# Shaping an antibody Fv against a bacterial antitoxin

The target, the antitoxin subunit of a bacterial toxin-antitoxin system: MLQLIDIKLEIDRHIKRIEAILPDIQNWLPLQKEDLDDTEKVKTIDSFIYRFTKIQDKMGEKLFPAVLKEFQEYKPNMPLIDVLNKLEKFELIDNVDMWIDFRKLRNNLTHDYPDNEAEIIETINLSITTYFKMKNIYLKMLNATGVY

The starting Fv: VH: DVQLQESGPSLVKPSQTLSLTCSVTGDSITGRAISWIRKFPGNRLEYMGYVFSEDLKSYNPSLKSRISITRDTSKNQYYLDLNSVTTEDTATYYCANSLGVYWGQGTLVTVSA VL: DIVLTQSPATLSVTPGNSVSLSCRASQSVELGLHWYQQKSHESPRLLIKYAKIRLSGIPSRFSGSGSGTDFTLSINSVETEDFGMYFCQQGVSYPDTFGGGTKLEIK

Predicted complex (target, then binder):
Amino acid sequence: MLQLIDIKLEIDRHIKRIEAILPDIQNWLPLQKEDLDDTEKVKTIDSFIYRFTKIQDKMGEKLFPAVLKEFQEYKPNMPLIDVLNKLEKFELIDNVDMWIDFRKLRNNLTHDYPDNEAEIIETINLSITTYFKMKNIYLKMLNATGVY
Amino acid sequence: DVQLQESGPSLVKPSQTLSLTCSVTGDSITGRAISWIRKFPGNRLEYMGYVFSEDLKSYNPSLKSRISITRDTSKNQYYLDLNSVTTEDTATYYCANSLGVYWGQGTLVTVSA
Amino acid sequence: DIVLTQSPATLSVTPGNSVSLSCRASQSVELGLHWYQQKSHESPRLLIKYAKIRLSGIPSRFSGSGSGTDFTLSINSVETEDFGMYFCQQGVSYPDTFGGGTKLEIK
Repeated sequence: MLQLIDIKLEIDRHIKRIEAILPDIQNWLPLQKEDLDDTEKVKTIDSFIYRFTKIQDKMGEKLFPAVLKEFQEYKPNMPLIDVLNKLEKFELIDNVDMWIDFRKLRNNLTHDYPDNEAEIIETINLSITTYFKMKNIYLKMLNATGVY
Repeated sequence: DVQLQESGPSLVKPSQTLSLTCSVTGDSITGRAISWIRKFPGNRLEYMGYVFSEDLKSYNPSLKSRISITRDTSKNQYYLDLNSVTTEDTATYYCANSLGVYWGQGTLVTVSA
Repeated sequence: DIVLTQSPATLSVTPGNSVSLSCRASQSVELGLHWYQQKSHESPRLLIKYAKIRLSGIPSRFSGSGSGTDFTLSINSVETEDFGMYFCQQGVSYPDTFGGGTKLEIK
């Protein structure tokens, strides 16, 4: 319980900051190559990428194991795939493949390909939608463990 | 100008695999994502899934066991395969870009004995 | 799954008059609600993203409002080209879902 509360405070900080900038980004969608020439847009996009990445990492690395501990289902050194399979069994994630896809998207956001501006732009555009799906999972897990 | 166009058979028998192609002109599909959406008789729309790359794709859970969405960047095409179809899979099938700004014209597929 | 309920199912209007189309979600989608138009024999066209942001090239007579569970698409001074189907769609909760649609027809 105390570990879960600390994890929640960390994730909520990133959510608060991402949602402060999200209306601006939503206004710009779909992003175009020319948007990458606008310094203020790039600063805002970079903040989104940073916060998105931090939320996803904290959920996978800290929140998911902590939720299983609350259900007395976590074992030391449990592989991530086993953690995800149990969370799916508890209906806290829709399926394991969905979370794996979120991680692949997160990895694409940090990938540096100067010759693939179209791919970078598409990854950012898709990540805006994915953020809401990730937040929905987060809120379900807080509800399931009684952490408001 | 980006254009998407669906193609494939207009009639498929029950238990067979429905296979459709989305051909893209006016832009490369490398680094792009597309979605498949279908419209049933009676105007109900269903989001089927998307593909961004071979390693990054997502499917509607109601279709998960039967659906495959793939691409061939050398042909600038996306593909939809839906296995074990029934008459309930009769619909107009669309491909659209990930934000829903560009849509194909749609192709009607009828599943009938 | 989030159910999106659109009302009315059919809306008859004389060109020049204004209308409002309703979309209600079974649980909050915050601002993650989008509006499409589909005319006969055409593909859907995205009009409004994130409840209230009009896409480039969409006439200013279209506007969106609402948040959470209740959303409205407004068309001020309907033109003859506006008749057709209107759908709402959410992408906040897995899987993505569409509303059942509102048919806008000439009175």

Binder residues carry HC (heavy chain) or LC (light chain), and unprefixed residues belong to the target. Numbering is sequential along each chain. All structures and binding outcomes here were computed, not measured.

The site was mostly helical. The HC met acidic Glu122 and a surface that included Leu105 and Leu126. The LC lay over Gln26, Leu29 and Phe132, and formed salt bridges with Lys133 and Lys135. Each variant was built on and compared with the reference, the best design so far.

## 1. HC Ala33Val and HC Ser98Glu

This form of the binder was predicted to grip the target less tightly. HC Ser98 and the backbone of HC Ala33 had both hydrogen-bonded to Glu122. The variant had no reliable pose, but glutamate may have repelled that acid, or branched valine may have crowded it.

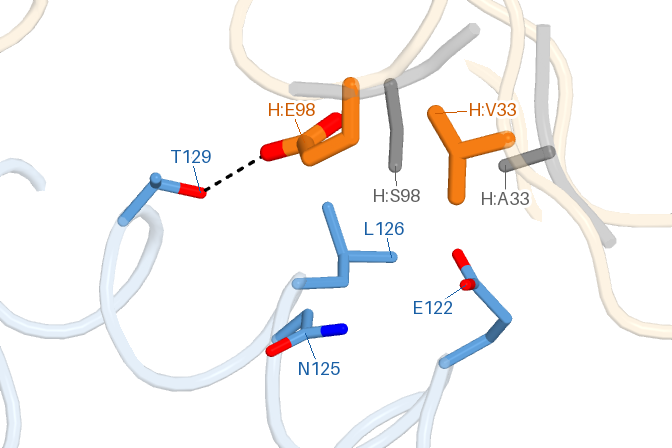
HC Ser98Glu and HC Ala33Val near Glu122, Asn125, Leu126 and Thr129, with old side chains gray, new ones orange and target residues blue. These views use one predicted model apiece and draw its polar contacts as dashes; some don't hold up in repeat predictions, and the text doesn't count them.

## 2. LC Tyr50Glu and LC Ile53Asn

According to the model, this pair likely diminished binding greatly. LC Tyr50 had rested against Gln26, Leu29 and Phe132, and LC Ile53 against Gln26 and Asn27. No dependable pose emerged, but the more polar replacements probably covered this partly hydrophobic patch poorly.

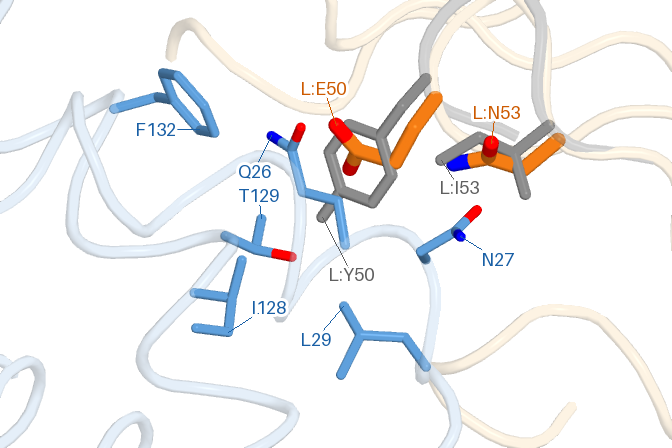
LC Tyr50Glu and LC Ile53Asn laid onto the earlier pose, near Gln26, Asn27, Leu29 and Phe132.

## 3. HC Leu56Ile, HC Ser98Tyr and LC Leu31Asn

These changes seemed to help predicted binding, and the variant became the reference. HC Ile56 kept the contact with Leu105 while trading Asp101 for Lys104. HC Tyr98 gave up serine's bond to Glu122, but packed against Leu126 and Thr129 and hydrogen-bonded to the latter. LC Asn31 bonded to Gln26, where leucine had found no steady partner. The added packing and polar contacts plausibly contributed, though no mutation was tested alone.

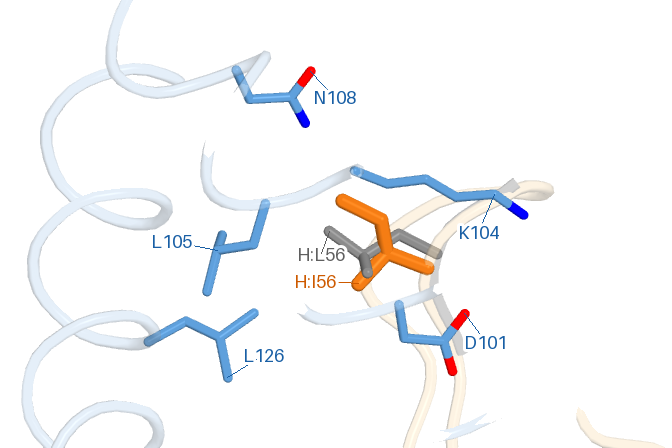
HC Leu56Ile near Asp101, Lys104 and Leu105.

## 4. HC Gly31Phe, HC Asp55Asn and LC Asp96Gly

The modelled grip of this form was far weaker, and its placement was uncertain. HC Gly31 had only grazed Glu122, while HC Asp55 had contacted Lys104 through packing and a backbone hydrogen bond. Glycine could not replace the salt bridge from LC Asp96 to Lys133, a likely cost, although the HC mutations may also have mattered.

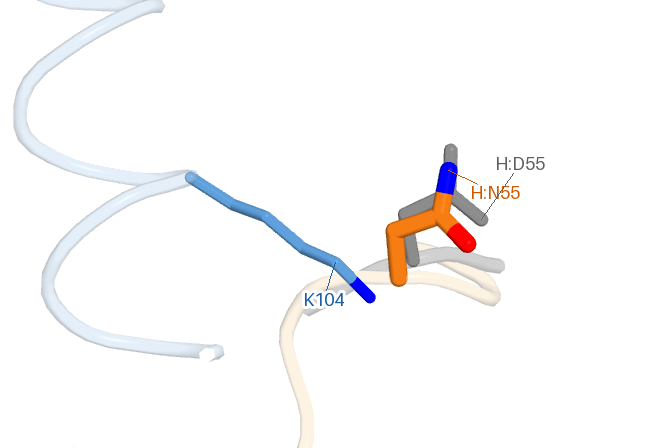
HC Asp55Asn laid onto the earlier pose, beside Lys104.

## 5. HC Asp55Glu and HC Leu99Tyr

By the model's account, these mutations likely left binding about the same, so the reference stayed. HC Glu55 kept the backbone bond to Lys104 without the packing. HC Tyr99 retained leucine's contacts with Pro30 and Asn125 and added packing and a hydrogen bond with Glu122. Elsewhere, HC Tyr50 lost Leu126 and HC Val101 lost Pro30, so gains and losses may have cancelled.

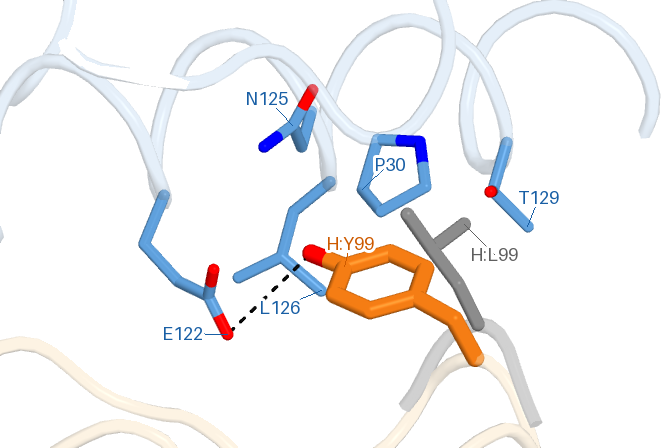
HC Leu99Tyr near Pro30, Glu122 and Asn125.

## 6. HC Asp55Leu and LC Tyr94Ser

This pair appeared to hurt computed binding. HC Leu55 preserved only the backbone bond to Lys104. The ring of LC Tyr94 had lain against Asp94 and Met98, which the short serine scarcely reached, and HC Phe52 lost Thr123. Thinner packing probably explained the decline.

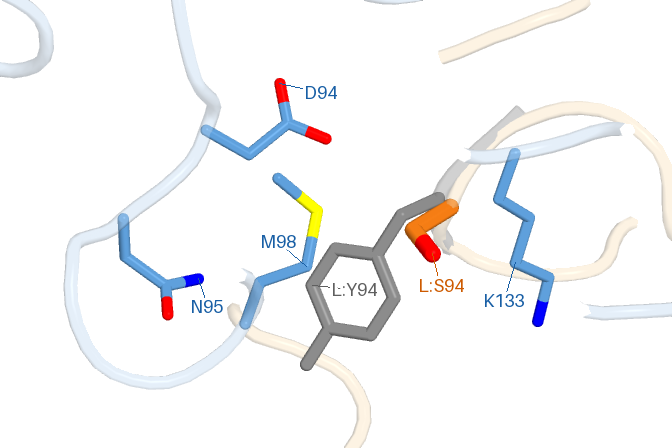
LC Tyr94Ser near Asp94, Met98 and Lys133.

## 7. HC Phe52Met, LC Asn31Leu and LC Tyr94Arg

This form was expected to hold the target much less tightly. HC Met52 kept Glu119 and Glu122 but lost the ring's contacts with Thr123 and Leu126. Restoring LC Leu31 removed the hydrogen bond to Gln26. LC Arg94 kept Met98, left Asp94 and formed a salt bridge with Asp101, which apparently could not offset the losses.

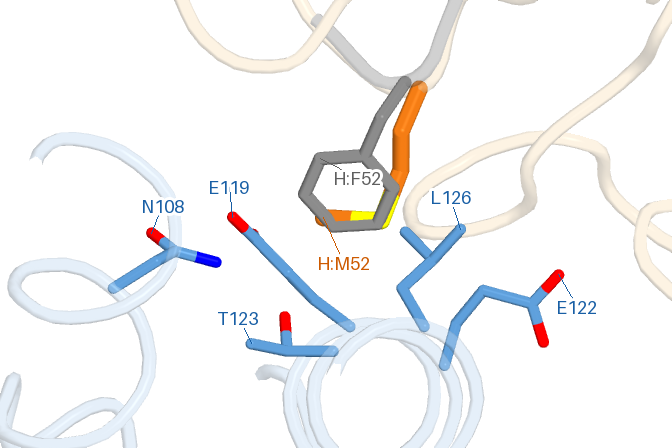
HC Phe52Met near Glu119, Glu122, Thr123 and Leu126.

## 8. LC Glu30Asp, LC Ile53Leu and LC Ser93Thr

The model suggested that these mutations diminished binding. LC Leu53 still met Gln26 and Asn27, and LC Thr93 still bonded to Asn136. The shorter LC Asp30 remained near like-charged Glu19 and kept the salt bridge to Lys135, but no longer packed against it. LC Tyr50 also lost Phe132. These losses may have outweighed a new backbone bond from LC Val92 to Asn136.

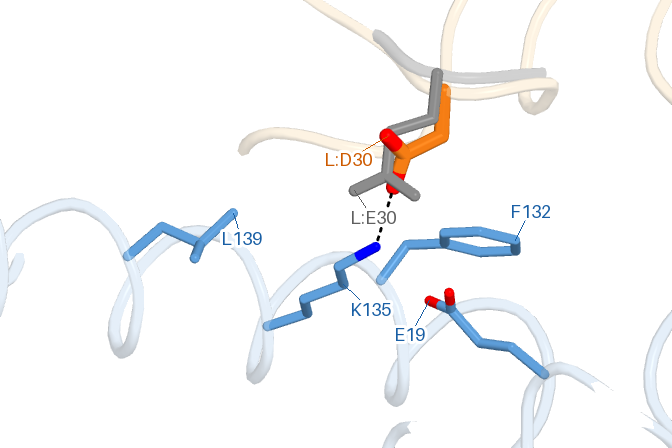
LC Glu30Asp near Glu19, Phe132 and Lys135.

## 9. HC Thr30Tyr, HC Asp55Tyr and LC Val92Lys

These changes seemed to hurt predicted binding badly. HC Thr30 had lacked a steady contact, HC Asp55 had met Lys104, and LC Val92 had touched Phe132 while bonding backbone to backbone with Lys133. Lysine beside Lys133 may have been repelled, or the tyrosines may have fitted poorly. Without a trustworthy pose, the cause stayed open.

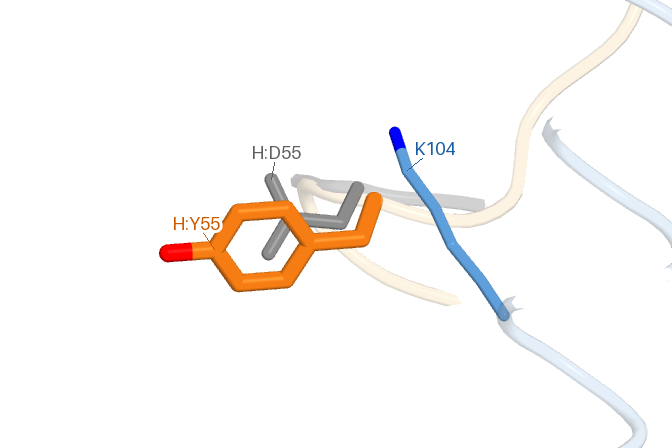
HC Asp55Tyr laid onto the earlier pose, beside Lys104.

## 10. HC Phe52Trp and LC Gly91Asp

This form had a far looser computed grip and could not be placed with confidence. HC Phe52 had fitted among Glu119, Glu122, Thr123 and Leu126, and the backbone of LC Gly91 had bonded to Lys133. Either site may have lacked room for a larger residue.

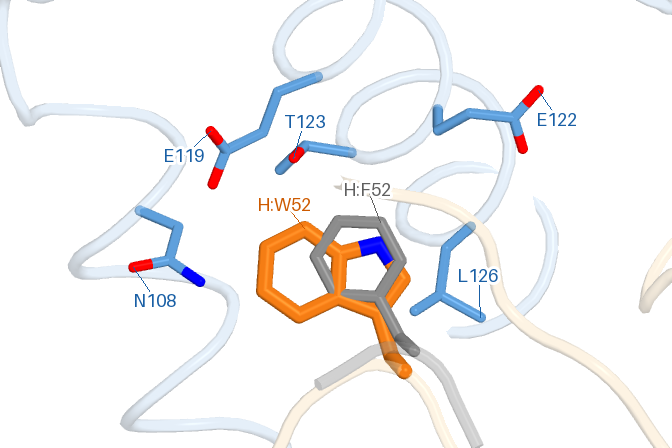
HC Phe52Trp near Glu119, Glu122, Thr123 and Leu126.

## 11. HC Phe52Leu and HC Asp55Glu

From what the model said, this pair likely enhanced binding, and it became the reference. HC Leu52 gave up Thr123 but, unlike methionine, retained Leu126 along with Glu119 and Glu122. HC Glu55 lost the backbone bond and only brushed Lys104 and Asn108.

Elsewhere, HC Arg32 gained a salt bridge with Glu122 and hydrogen bonds to Gln32 and the backbone of Leu31, while HC Leu99 lost Asn125 and HC Val101 lost Pro30. The benefit may therefore have come indirectly, through an unchanged arginine.

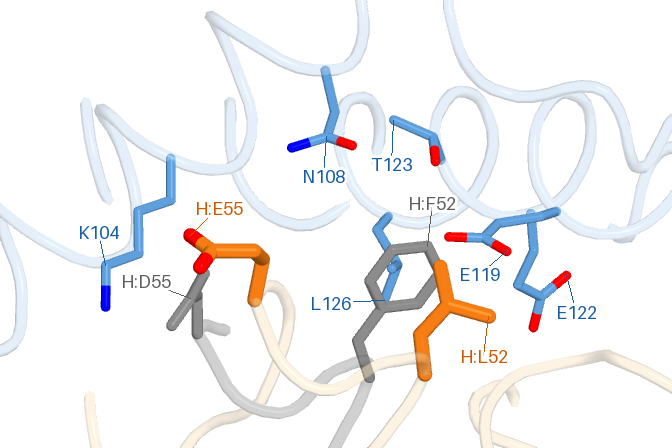
HC Phe52Leu and HC Asp55Glu near Lys104, Asn108, Glu122 and Leu126.

## 12. HC Gly31Glu and LC Tyr50Lys

These changes appeared to hurt modelled binding severely, leaving no convincing pose. HC Gly31 had skimmed Ala118 and Glu119, so glutamate there risked repulsion. LC Lys50 replaced the ring that had covered Gln26, Leu29 and Phe132. As in variant 2, a charged side chain may have suited that patch poorly.

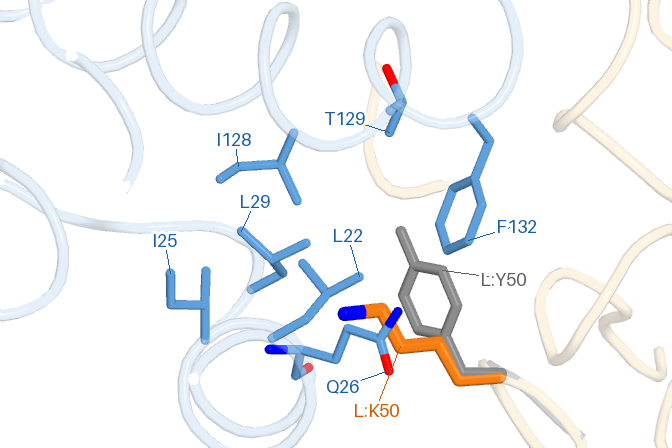
LC Tyr50Lys laid onto the earlier pose, near Gln26, Leu29 and Phe132.

## 13. LC Gly32Ala and LC Val92Gly

This form was predicted to grip more tightly and became the reference. LC Ala32 set a methyl group against Phe132, where glycine had made no steady contact. LC Gly92 surrendered valine's packing with Phe132 and its backbone bond to Lys133. The ring of Phe132 thus changed partners, perhaps for a better fit, though the two effects were not separated.

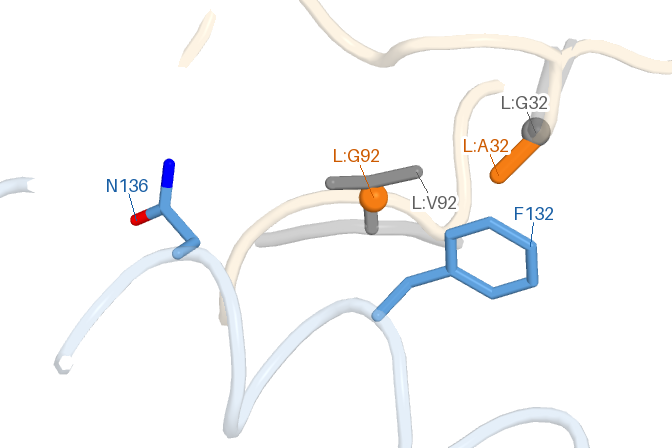
LC Val92Gly and LC Gly32Ala near Phe132 and Asn136.

## 14. HC Leu99His and LC Tyr94Trp

In the model, these mutations likely reduced binding. HC His99 kept Pro30, exchanged Leu29 for Asn125 and hydrogen-bonded to Glu122. LC Trp94 met Met98 and Lys133, as tyrosine had. The cost may have arisen elsewhere, since hydrogen bonds vanished from LC Lys49 to the Asn27 backbone and from the LC Gly91 backbone to Lys133.

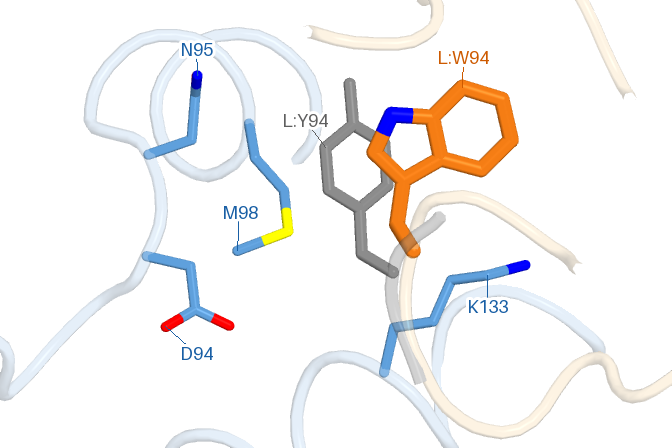
LC Tyr94Trp near Met98 and Lys133.

## 15. HC Leu99His and LC Glu30Asp

This pair seemed to hurt predicted binding greatly, and the pose changed. HC His99 bonded to Asp97, replacing leucine's contacts with Leu29 and Pro30. LC Glu30 had packed against Phe132 and Lys135 and paired with the latter's charge, whereas LC Asp30 merely grazed Arg103 and Asn107. Both mutations may have loosened the original placement.

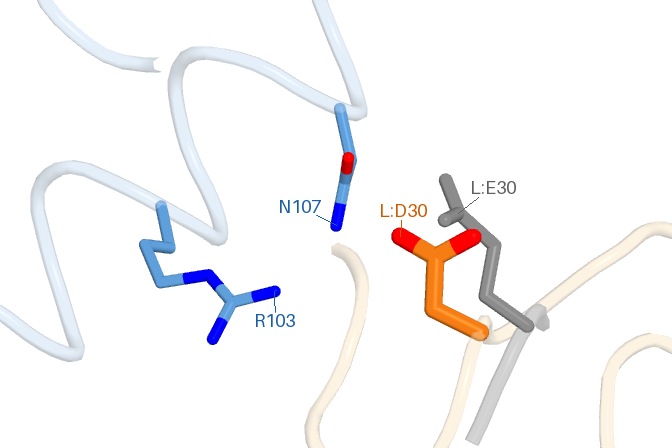
LC Glu30Asp near Arg103 and Asn107, with the old binder laid onto the new pose.

## 16. HC Val101Asp and LC Glu30Asp

This form was computed to hold less tightly. Neither HC Val101 nor HC Asp101 touched the target steadily. The pose again changed, taking LC Asp30 away from Phe132 and Lys135 to the fringe of Arg103 and Asn107. The shorter acid was a plausible cause, but was never tested alone.

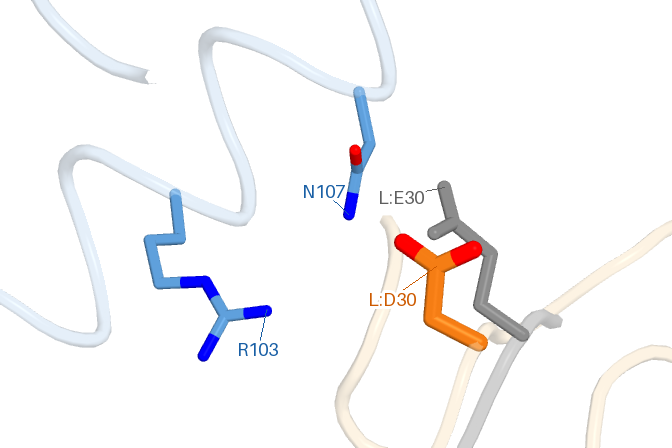
LC Glu30Asp beside Arg103 and Asn107, with the old binder overlaid on the new pose.

## What the target wants from a binder

Variant 13 was the best design, with a confidently modelled interface and far better predicted binding than the start. It carried HC Phe52Leu, HC Asp55Glu, HC Leu56Ile, HC Ser98Tyr, LC Leu31Asn, LC Gly32Ala and LC Val92Gly.

Its sequence: VH: DVQLQESGPSLVKPSQTLSLTCSVTGDSITGRAISWIRKFPGNRLEYMGYVLSEEIKSYNPSLKSRISITRDTSKNQYYLDLNSVTTEDTATYYCANYLGVYWGQGTLVTVSA VL: DIVLTQSPATLSVTPGNSVSLSCRASQSVENALHWYQQKSHESPRLLIKYAKIRLSGIPSRFSGSGSGTDFTLSINSVETEDFGMYFCQQGGSYPDTFGGGTKLEIK

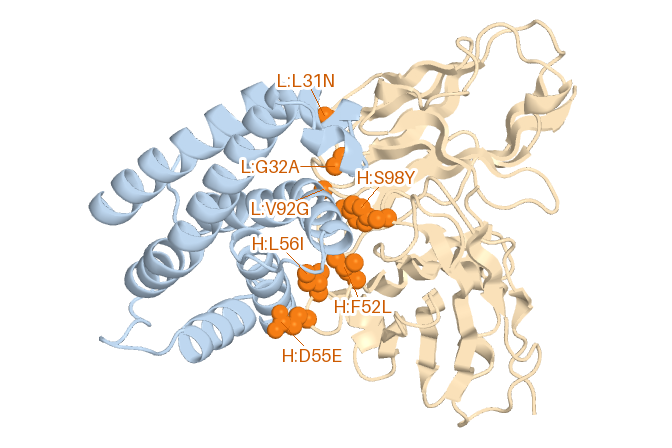
The final complex, with the target pale blue, the binder pale orange and side chains that differ from the start as orange spheres.

On the HC side, the predictions favored hydrophobic cover for Leu126 from HC Tyr50, HC Leu52 and HC Tyr98, with HC Ile56 against Leu105 and HC Leu99 against Leu29 and Pro30. Glu122 was matched by the positive charge of HC Arg32 and the backbone of HC Ala33.

On the LC side, they favored aromatic LC Tyr50 and small LC Ala32 against Phe132, glycines at LC 91 and LC 92, and LC Tyr94 against Met98. LC Asn31 and LC Lys49 supplied hydrogen bonds around Gln26, while LC Glu30 and LC Asp96 paired with Lys135 and Lys133, respectively.

The predictions disfavored charge at LC 50, a shorter acid at LC 30, loss of the acid at LC 96, acids at HC 31 or HC 98, and methionine or tryptophan at HC 52. Because every variant combined mutations, each of these preferences remains an inference.